# Side-chain replacements in an antibody Fv against an Acidobacteriota glutaredoxin domain-containing protein

Target sequence: MVKLIFYTRQNCHLCAVAKAVVRELQQYHDFQVEIRNVDDHPDWIRAYGDEVPVGIIGDRKVFKYRVKEDQLRLAILAS

Starting Fv, numbered sequentially along each chain: VH: QVQLVQSGAEVKKPGSSVKVSCKASGGSFRNSIISWVRQAPGQGLEWMGGILVVEDETNYAQKFQGRVTITADESTSTAYMELSSLRSEDTAVYYCARLDIFDSEEYFWGQGTLVTVSS VL: DIQMTQSPSSLSASVGDRVTITCRASQSILGFLNWYQQKPGKAPKLLIYAASSLQSGVPSRFSGSGSGTDFTLTISSLQPEDFATYYCQQLYYDISTFGQGTKVEIK

Modelled complex:
């Protein structure tokens, strides 16, 4: 099963919008989402703190800042 | 704290273009969505478009698509809105507004720029 | 572009009245809605963000509620300084939109 790692932050408008799009896509496609608040770990702050929201499948960054539903759908289906 | 200072009022002829500037101080300009909103005399607020500065990603309301260009210059912390093919109904106060992409409470407006289009 | 429709377009009320203003989206915006107050000659001022979160420094007589397509701004006890025009704005879609505004006049 495809797993999307979703790096986010509290009080982040773009993060909230992106999460809503990801949850909408989950209604039609079978994939897991792991939510990671970057402020919970120094390694996550260092890697992603300036580009949340960011979604990663395997080693590939499939979106950052804004998520396009069609692009994410294609990335999930190609995985 | 964040301040947005816009360029001064302009008087333009129909068919010309106008370019309004919006200089940000304080905060991180790179971490901004800069929106442009206009208000004709006695009318409501009208969203024209915006730019996600870090990605240089623009979105325009359909009404203005093809006439408006929004840009940002990180080196001067300044956003620009250019409106072409001006008509008398483009007479309005033009505002810039900044949303911080990491703090939803940081939403600030410039002072507004009056653009008057008359023959 | 989605449409935002405010009701009423204007209203008159007395100091101390409860005032409600509604905003309806043409399609779901979940909770991604802001409310603004604007006085003549001034830039708009943010009152409520994320449908129901009160902006810092805004009096507690202002509150917001709703989700999906239907939203309400409430002023629990109208004060003389609340004479203004109020706007809603959706920020769910990349192309944002404002409601047409509601003018509140004090009797």
């Amino acid at each position: 099963m495809v797993k999307l790692i979703f790096y986010t932050r509290q009080n982040c408008h773009l993060c909230a919008v992106a999460k809503a799009v990801v949850r909408e896509l989950q209604q039609y496609h079978d994939f897991q989402v792991e939510i990671r608040n970057v402020d919970d770990h120094p390694d996550w702050i260092r890697a992603y703190g300036d580009e949340v929201p960011v979604g990663i499948i395997g080693d590939r960054k499939v979106f950052k800042y804004r998520v396009k539903e069609d692009q994410l759908r294609l990335a999930i289906l190609a995985s | 704290q964040v301040q947005l200072v816009q360029s001064g009022a302009e008087v333009k002829k129909p068919g010309s273009s106008v370019k309004v500037s919006c200089k940000a101080s304080g905060g991180s300009f790179r971490n901004s969505i800069i929106s442009w909103v206009r208000q004709a005399p006695g009318q409501g607020l009208e969203w024209m478009g915006g730019i996600l500065v870090v990605e240089d990603e623009t979105n325009y309301a359909q009404k203005f698509q093809g006439r408006v260009t929004i840009t940002a210059d990180e080196s001067t912390s300044t956003a620009y809105m250019e409106l072409s093919s001006l008509r008398s109904e483009d007479t309005a106060v033009y505002y810039c507004a900044r949303l911080d992409i990491f703090d939803s409470e940081e939403y600030f407006w410039g002072q507004g720029t009056l653009v008057t289009v008359s023959s | 572009d989605i449409q935002m429709t405010q009701s009423p377009s204007s209203l008159s009320a007395s100091v101390g009245d409860r005032v409600t203003i509604t905003c309806r989206a043409s399609q779901s915006i979940l909770g991604f809605l802001n409310w603004y107050q604007q006085k003549p000659g001034k830039a708009p001022k943010l009152l409520i963000y994320a449908a129901s979160s009160l902006q810092s420094g805004v009096p507690s007589r202002f509150s917001g509620s709703g989700s999906g397509t239907d939203f309400t701004l409430t002023i629990s006890s109208l004060q003389p300084e609340d004479f203004a025009t109020y706007y809603c704005q959706q920020l769910y879609y990349d192309i944002s939109t404002f409601g047409q505004g509601t003018k509140v006049e004090i009797k």

All structures and binding effects described here were computed, not measured.

## Light-chain Y93F

Taken on its own, light-chain Y93F appeared binding-neutral in the predictions. Neither ring held a steady target contact from this CDR-L3 position, so the hydroxyl was probably dispensable. Heavy-chain L52 picked up packing on target L14, but the starting design remained the incumbent.

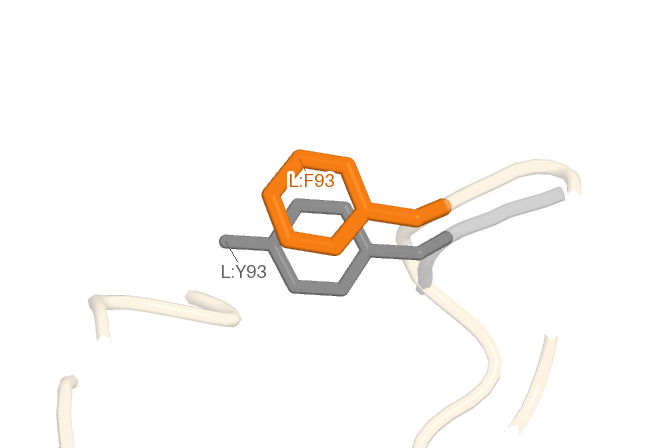
Light-chain Y93F, old side chain gray and new orange, with no target residue (blue in other close-ups) near enough to draw. In every panel, a dashed line is a polar contact in that particular model; some don't hold up in repeat predictions, and the text doesn't count them.

## Heavy-chain E55G + E57Y and light-chain Y49T

Predicted binding for this design was far weaker than for the incumbent. In CDR-H2, E55 had packed on target Y65, and E57 had formed salt bridges with target R66 and K68. Framework Y49 had no steady contact. The variant could not be placed reliably. Losing both acids near a basic loop was a plausible cause, though no replacement was isolated.

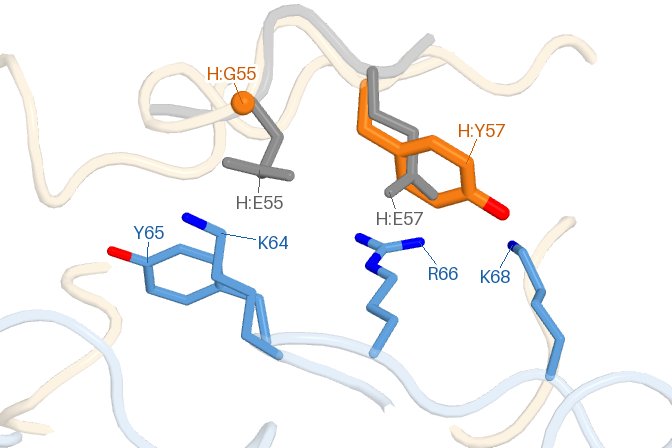
Heavy-chain E57Y + E55G laid onto the earlier design's pose, beside target K64, Y65, R66 and K68.

## Heavy-chain L52G

With heavy-chain L52G, modelled binding deteriorated sharply. The CDR-H2 leucine had rested against target Y65, and the glycine design had no dependable pose. Glycine removes a hydrophobic side chain and frees the backbone, and either effect may have unsettled this loop.

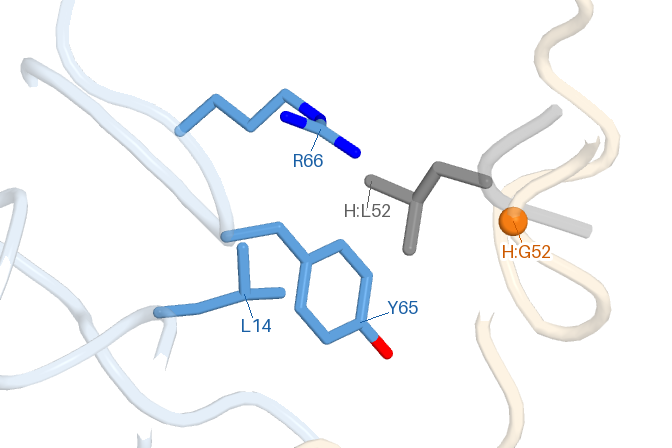
Heavy-chain L52G with target L14, Y65 and R66.

## Heavy-chain S104T

Heavy-chain S104T left the binder about equally potent in the predictions and was not kept. This CDR-H3 serine made two hydrogen bonds to target N11, one of them backbone to backbone. Threonine preserved that one and traded the other for packing on target N11, C12 and H13, while heavy-chain L52 gained contact with target L14. The exchange apparently evened out.

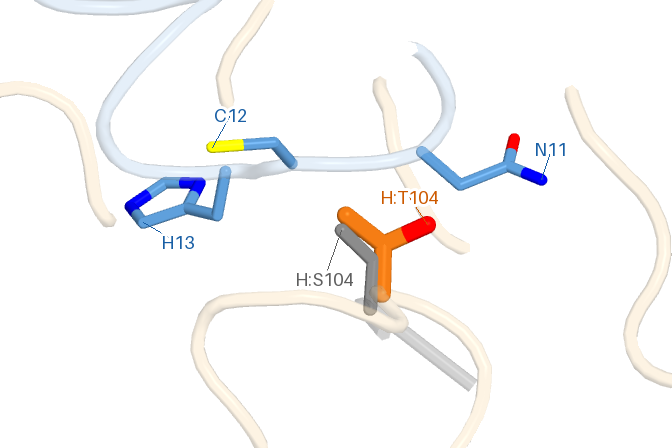
Heavy-chain S104T with target N11, C12 and H13.

## Heavy-chain L52K + N59Y and light-chain D94E

With these replacements, binding was expected to weaken greatly. L52 had packed on target Y65, N59 in CDR-H2 had only grazed target R66, and D94 in CDR-L3 had paired with target R66 and K68. No credible complex emerged. Lysine may have suited neither the hydrophobic contact nor the positive charges nearby, but the other replacements could have contributed.

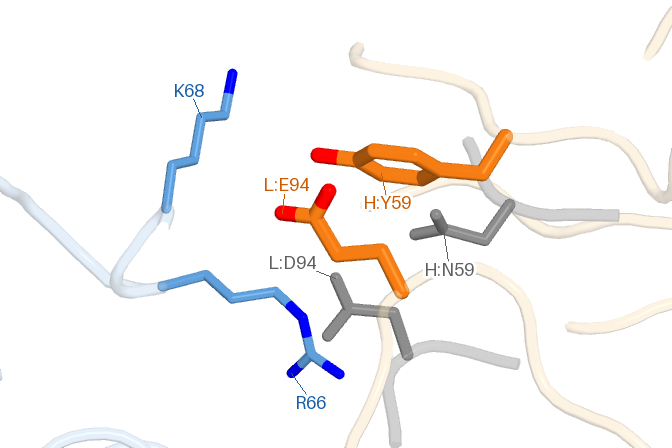
Light-chain D94E and heavy-chain N59Y with target R66 and K68.

## Heavy-chain E57V

Heavy-chain E57V underperformed the incumbent in predicted binding. The glutamate's salt bridges to target R66 and K68 disappeared, and valine made no steady contact in their place. This suggested that the position needed an acid long enough to reach the basic loop.

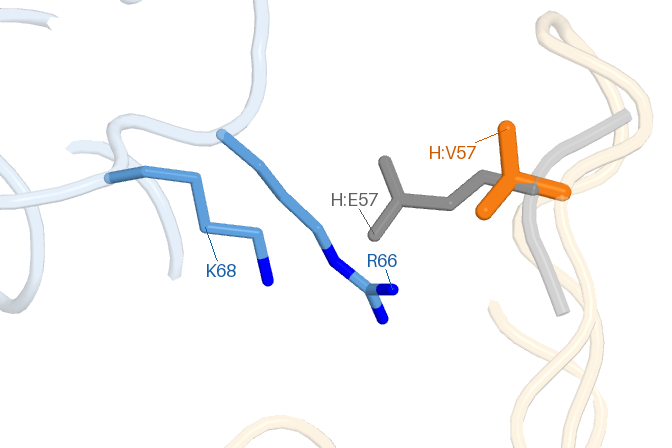
Heavy-chain E57V with target R66 and K68.

## Heavy-chain L52V + E55Y + D103L

Taken together, these replacements appeared to strongly disfavor binding in the model. L52 and E55 had both leaned on target Y65, and D103 in CDR-H3 had hydrogen-bonded to target N11. The variant's position on the target was uncertain. Reshaping the Y65 contact or removing the polar partner for N11 could each have been costly.

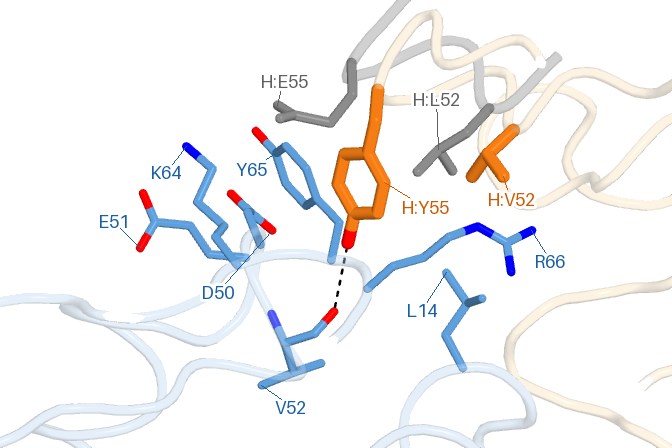
Heavy-chain E55Y + L52V with target L14, D50, E51, V52, K64, Y65 and R66.

## Light-chain D94Q

Computed binding strength for light-chain D94Q was lower than for the incumbent. Glutamine still packed on target R66 but, being neutral, lost the aspartate's salt bridges to target R66 and K68. Heavy-chain L52 also lost contact with target Y65. The likely problem was giving up the charge with nothing gained in return.

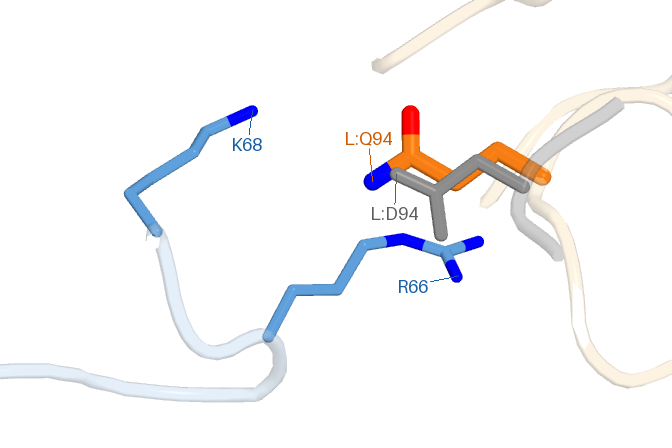
Light-chain D94Q with target R66 and K68.

## Heavy-chain E57R and light-chain Y49T + D94Y

Modelled binding fell steeply with this combination. E57 and D94 had supplied all the salt bridges to target R66 and K68, whereas Y49 had no steady contact. The design yielded no trustworthy pose. Removing both acids and adding an arginine probably turned attraction into repulsion, though the individual effects were not separated.

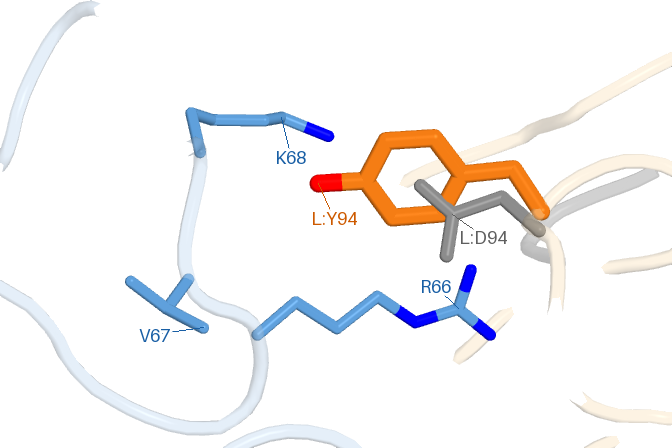
Light-chain D94Y laid onto the earlier design's pose, beside target R66, V67 and K68.

## Heavy-chain I33V + F102L and light-chain F32Y

These replacements were predicted to make the binder much less potent. I33 in CDR-H1 had packed on target L14, F102 in CDR-H3 on target D50 and V52, and F32 in CDR-L1 on helical target residues A16, V17 and A20. Each replacement was chemically mild, yet no reliable binding mode was found. The contacts did not reveal which mattered.

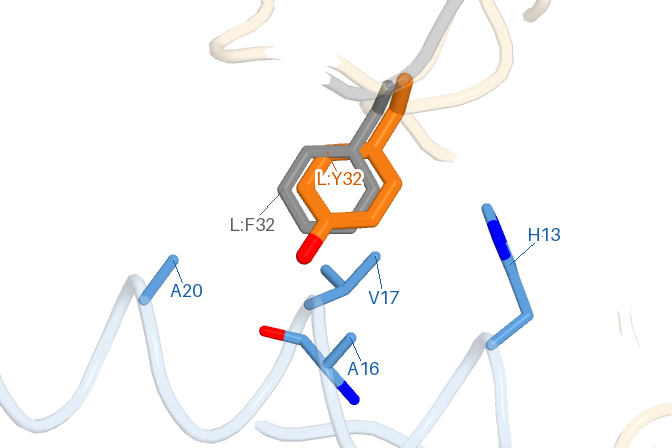
Light-chain F32Y with target H13, A16, V17 and A20.

## Heavy-chain F102H

When heavy-chain F102H was applied, binding was expected to strengthen, and this design became the incumbent. Histidine kept the phenylalanine's packing on target D50, gave up target V52 and added a hydrogen bond to target R9. A smaller, polar ring seemed better suited to a site bordered by charged residues.

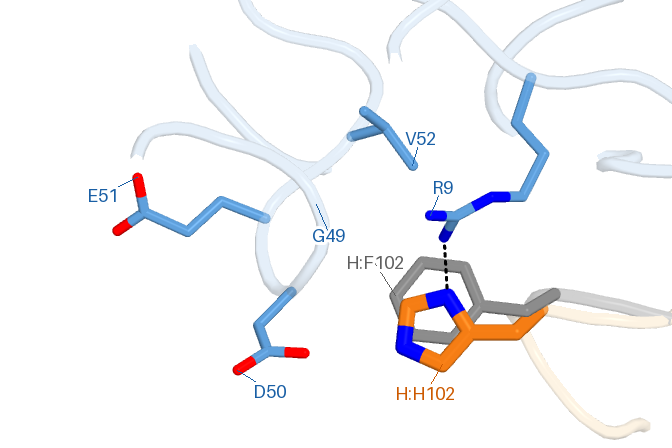
Heavy-chain F102H with target R9, G49, D50, E51 and V52.

## Light-chain F32I + Y93F + D94P

This set outperformed the incumbent in predicted binding, and all three replacements were carried forward. F32 had by then covered target H13, A16, V17 and A20, whereas isoleucine touched only A16 and V17. Position 93 still lacked a steady contact. Proline kept the packing on target R66 but surrendered both of D94's salt bridges.

Elsewhere, heavy-chain E57 gained packing on target R66, and light-chain L91 on target H13. The contacts did not readily explain the improvement. Proline may have stiffened CDR-L3 in a useful shape, but no single replacement could be credited.

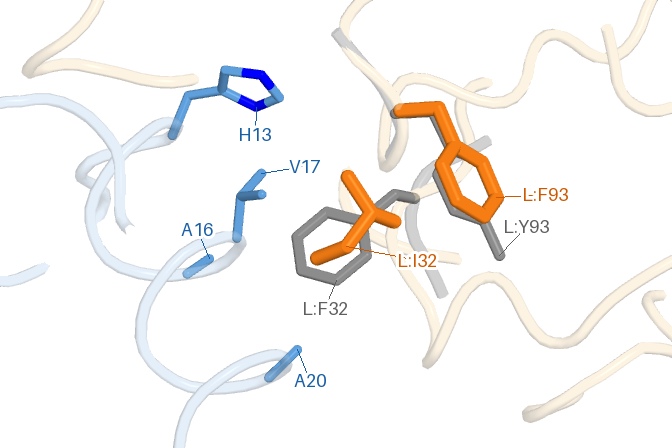
Light-chain F32I + Y93F with target H13, A16, V17 and A20.

## Light-chain P94W

Taken on its own, light-chain P94W appeared to favor binding in the model, giving a new incumbent. Proline had touched only target R66, while tryptophan also reached target L14. Its broad ring can cover a leucine and lie along an arginine, which may explain how an uncharged residue served here when glutamine had not.

Heavy-chain N59 and H102 gained hydrogen bonds to target R66 and R9, respectively, the latter restoring an earlier contact. Light-chain L30 gained packing on target V21, and heavy-chain E57 lost its packing on target R66.

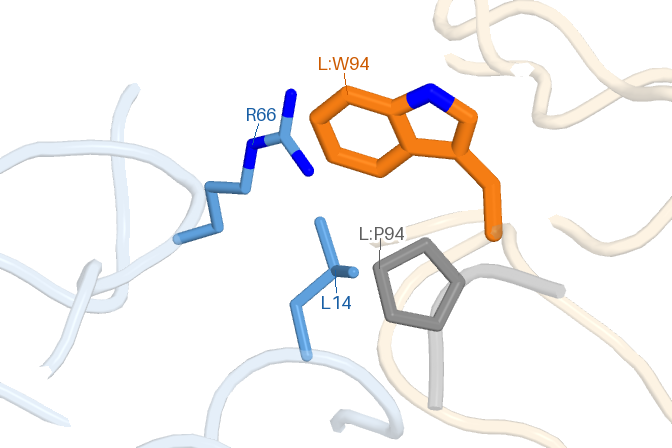
Light-chain P94W with target L14 and R66.

## Heavy-chain L99M

Predicted binding strength for heavy-chain L99M was roughly level with the incumbent, so leucine stayed. Both residues packed on target H13 from CDR-H3, suggesting that either medium-sized hydrophobic side chain could fill the space.

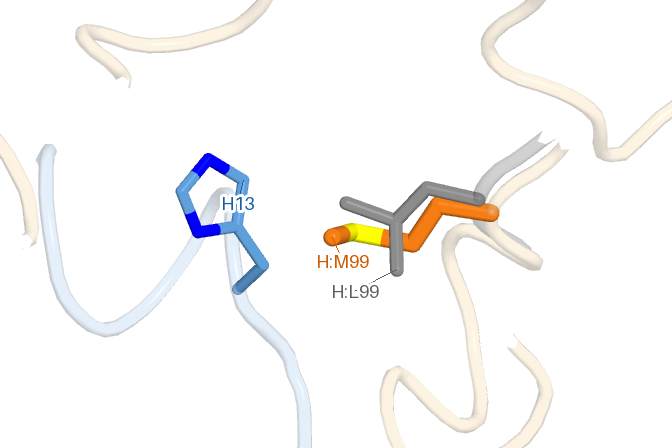
Heavy-chain L99M with target H13.

## Heavy-chain I33H + I101F and light-chain Y92F

Computed binding deteriorated severely with these replacements. I33 had contacted target L14, I101 in CDR-H3 target L14 and Y65, and Y92 in CDR-L3 target V17 and V21. The model could not settle on a complex. Two rings in place of isoleucines may have crowded target L14, although the lost tyrosine hydroxyl could also have mattered.

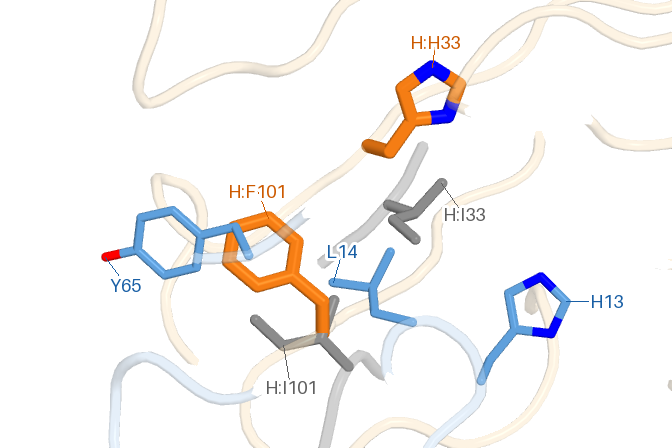
Heavy-chain I101F + I33H with target H13, L14 and Y65.

## The resulting design

The best design combined heavy-chain F102H with light-chain F32I + Y93F + D94W and was predicted to bind far better than the start.

Final sequence: VH: QVQLVQSGAEVKKPGSSVKVSCKASGGSFRNSIISWVRQAPGQGLEWMGGILVVEDETNYAQKFQGRVTITADESTSTAYMELSSLRSEDTAVYYCARLDIHDSEEYFWGQGTLVTVSS VL: DIQMTQSPSSLSASVGDRVTITCRASQSILGILNWYQQKPGKAPKLLIYAASSLQSGVPSRFSGSGSGTDFTLTISSLQPEDFATYYCQQLYFWISTFGQGTKVEIK

In the final, confidently modelled complex, light-chain F93 made a backbone hydrogen bond to target H13 and packed on target L14, V17, A18, V21 and R66. It had shown no steady contact when introduced, so its role probably depended on its surroundings.

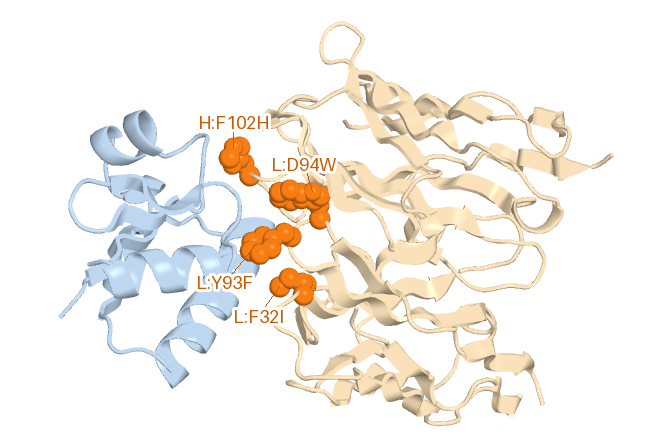
The whole final complex, target pale blue and binder pale orange, with side chains that differ from the start as orange spheres.

## What the predictions favored against this target

The target helix from H13 to E24 favored hydrophobic cover, supplied by light-chain L30, I32, L91, Y92 and F93 and heavy-chain L99. Target L14 and Y65 were enclosed by heavy-chain I33, L52, V54, E55 and I101, with a large aromatic at light-chain 94 bridging target L14 and R66.

The charged and polar loops favored specific partners: an acid at heavy-chain 57 for target R66, supported by heavy-chain N59, and histidine at heavy-chain 102 for target R9 and D50. Heavy-chain 104 bonded to target N11 through its backbone and accepted serine or threonine.

The predictions argued against glycine at heavy-chain 52 and against removing an acid near target R66 and K68 without compensating contacts. Positive charges facing that loop and rings at heavy-chain 33 and 101 also warranted caution, though they were tested only in combinations.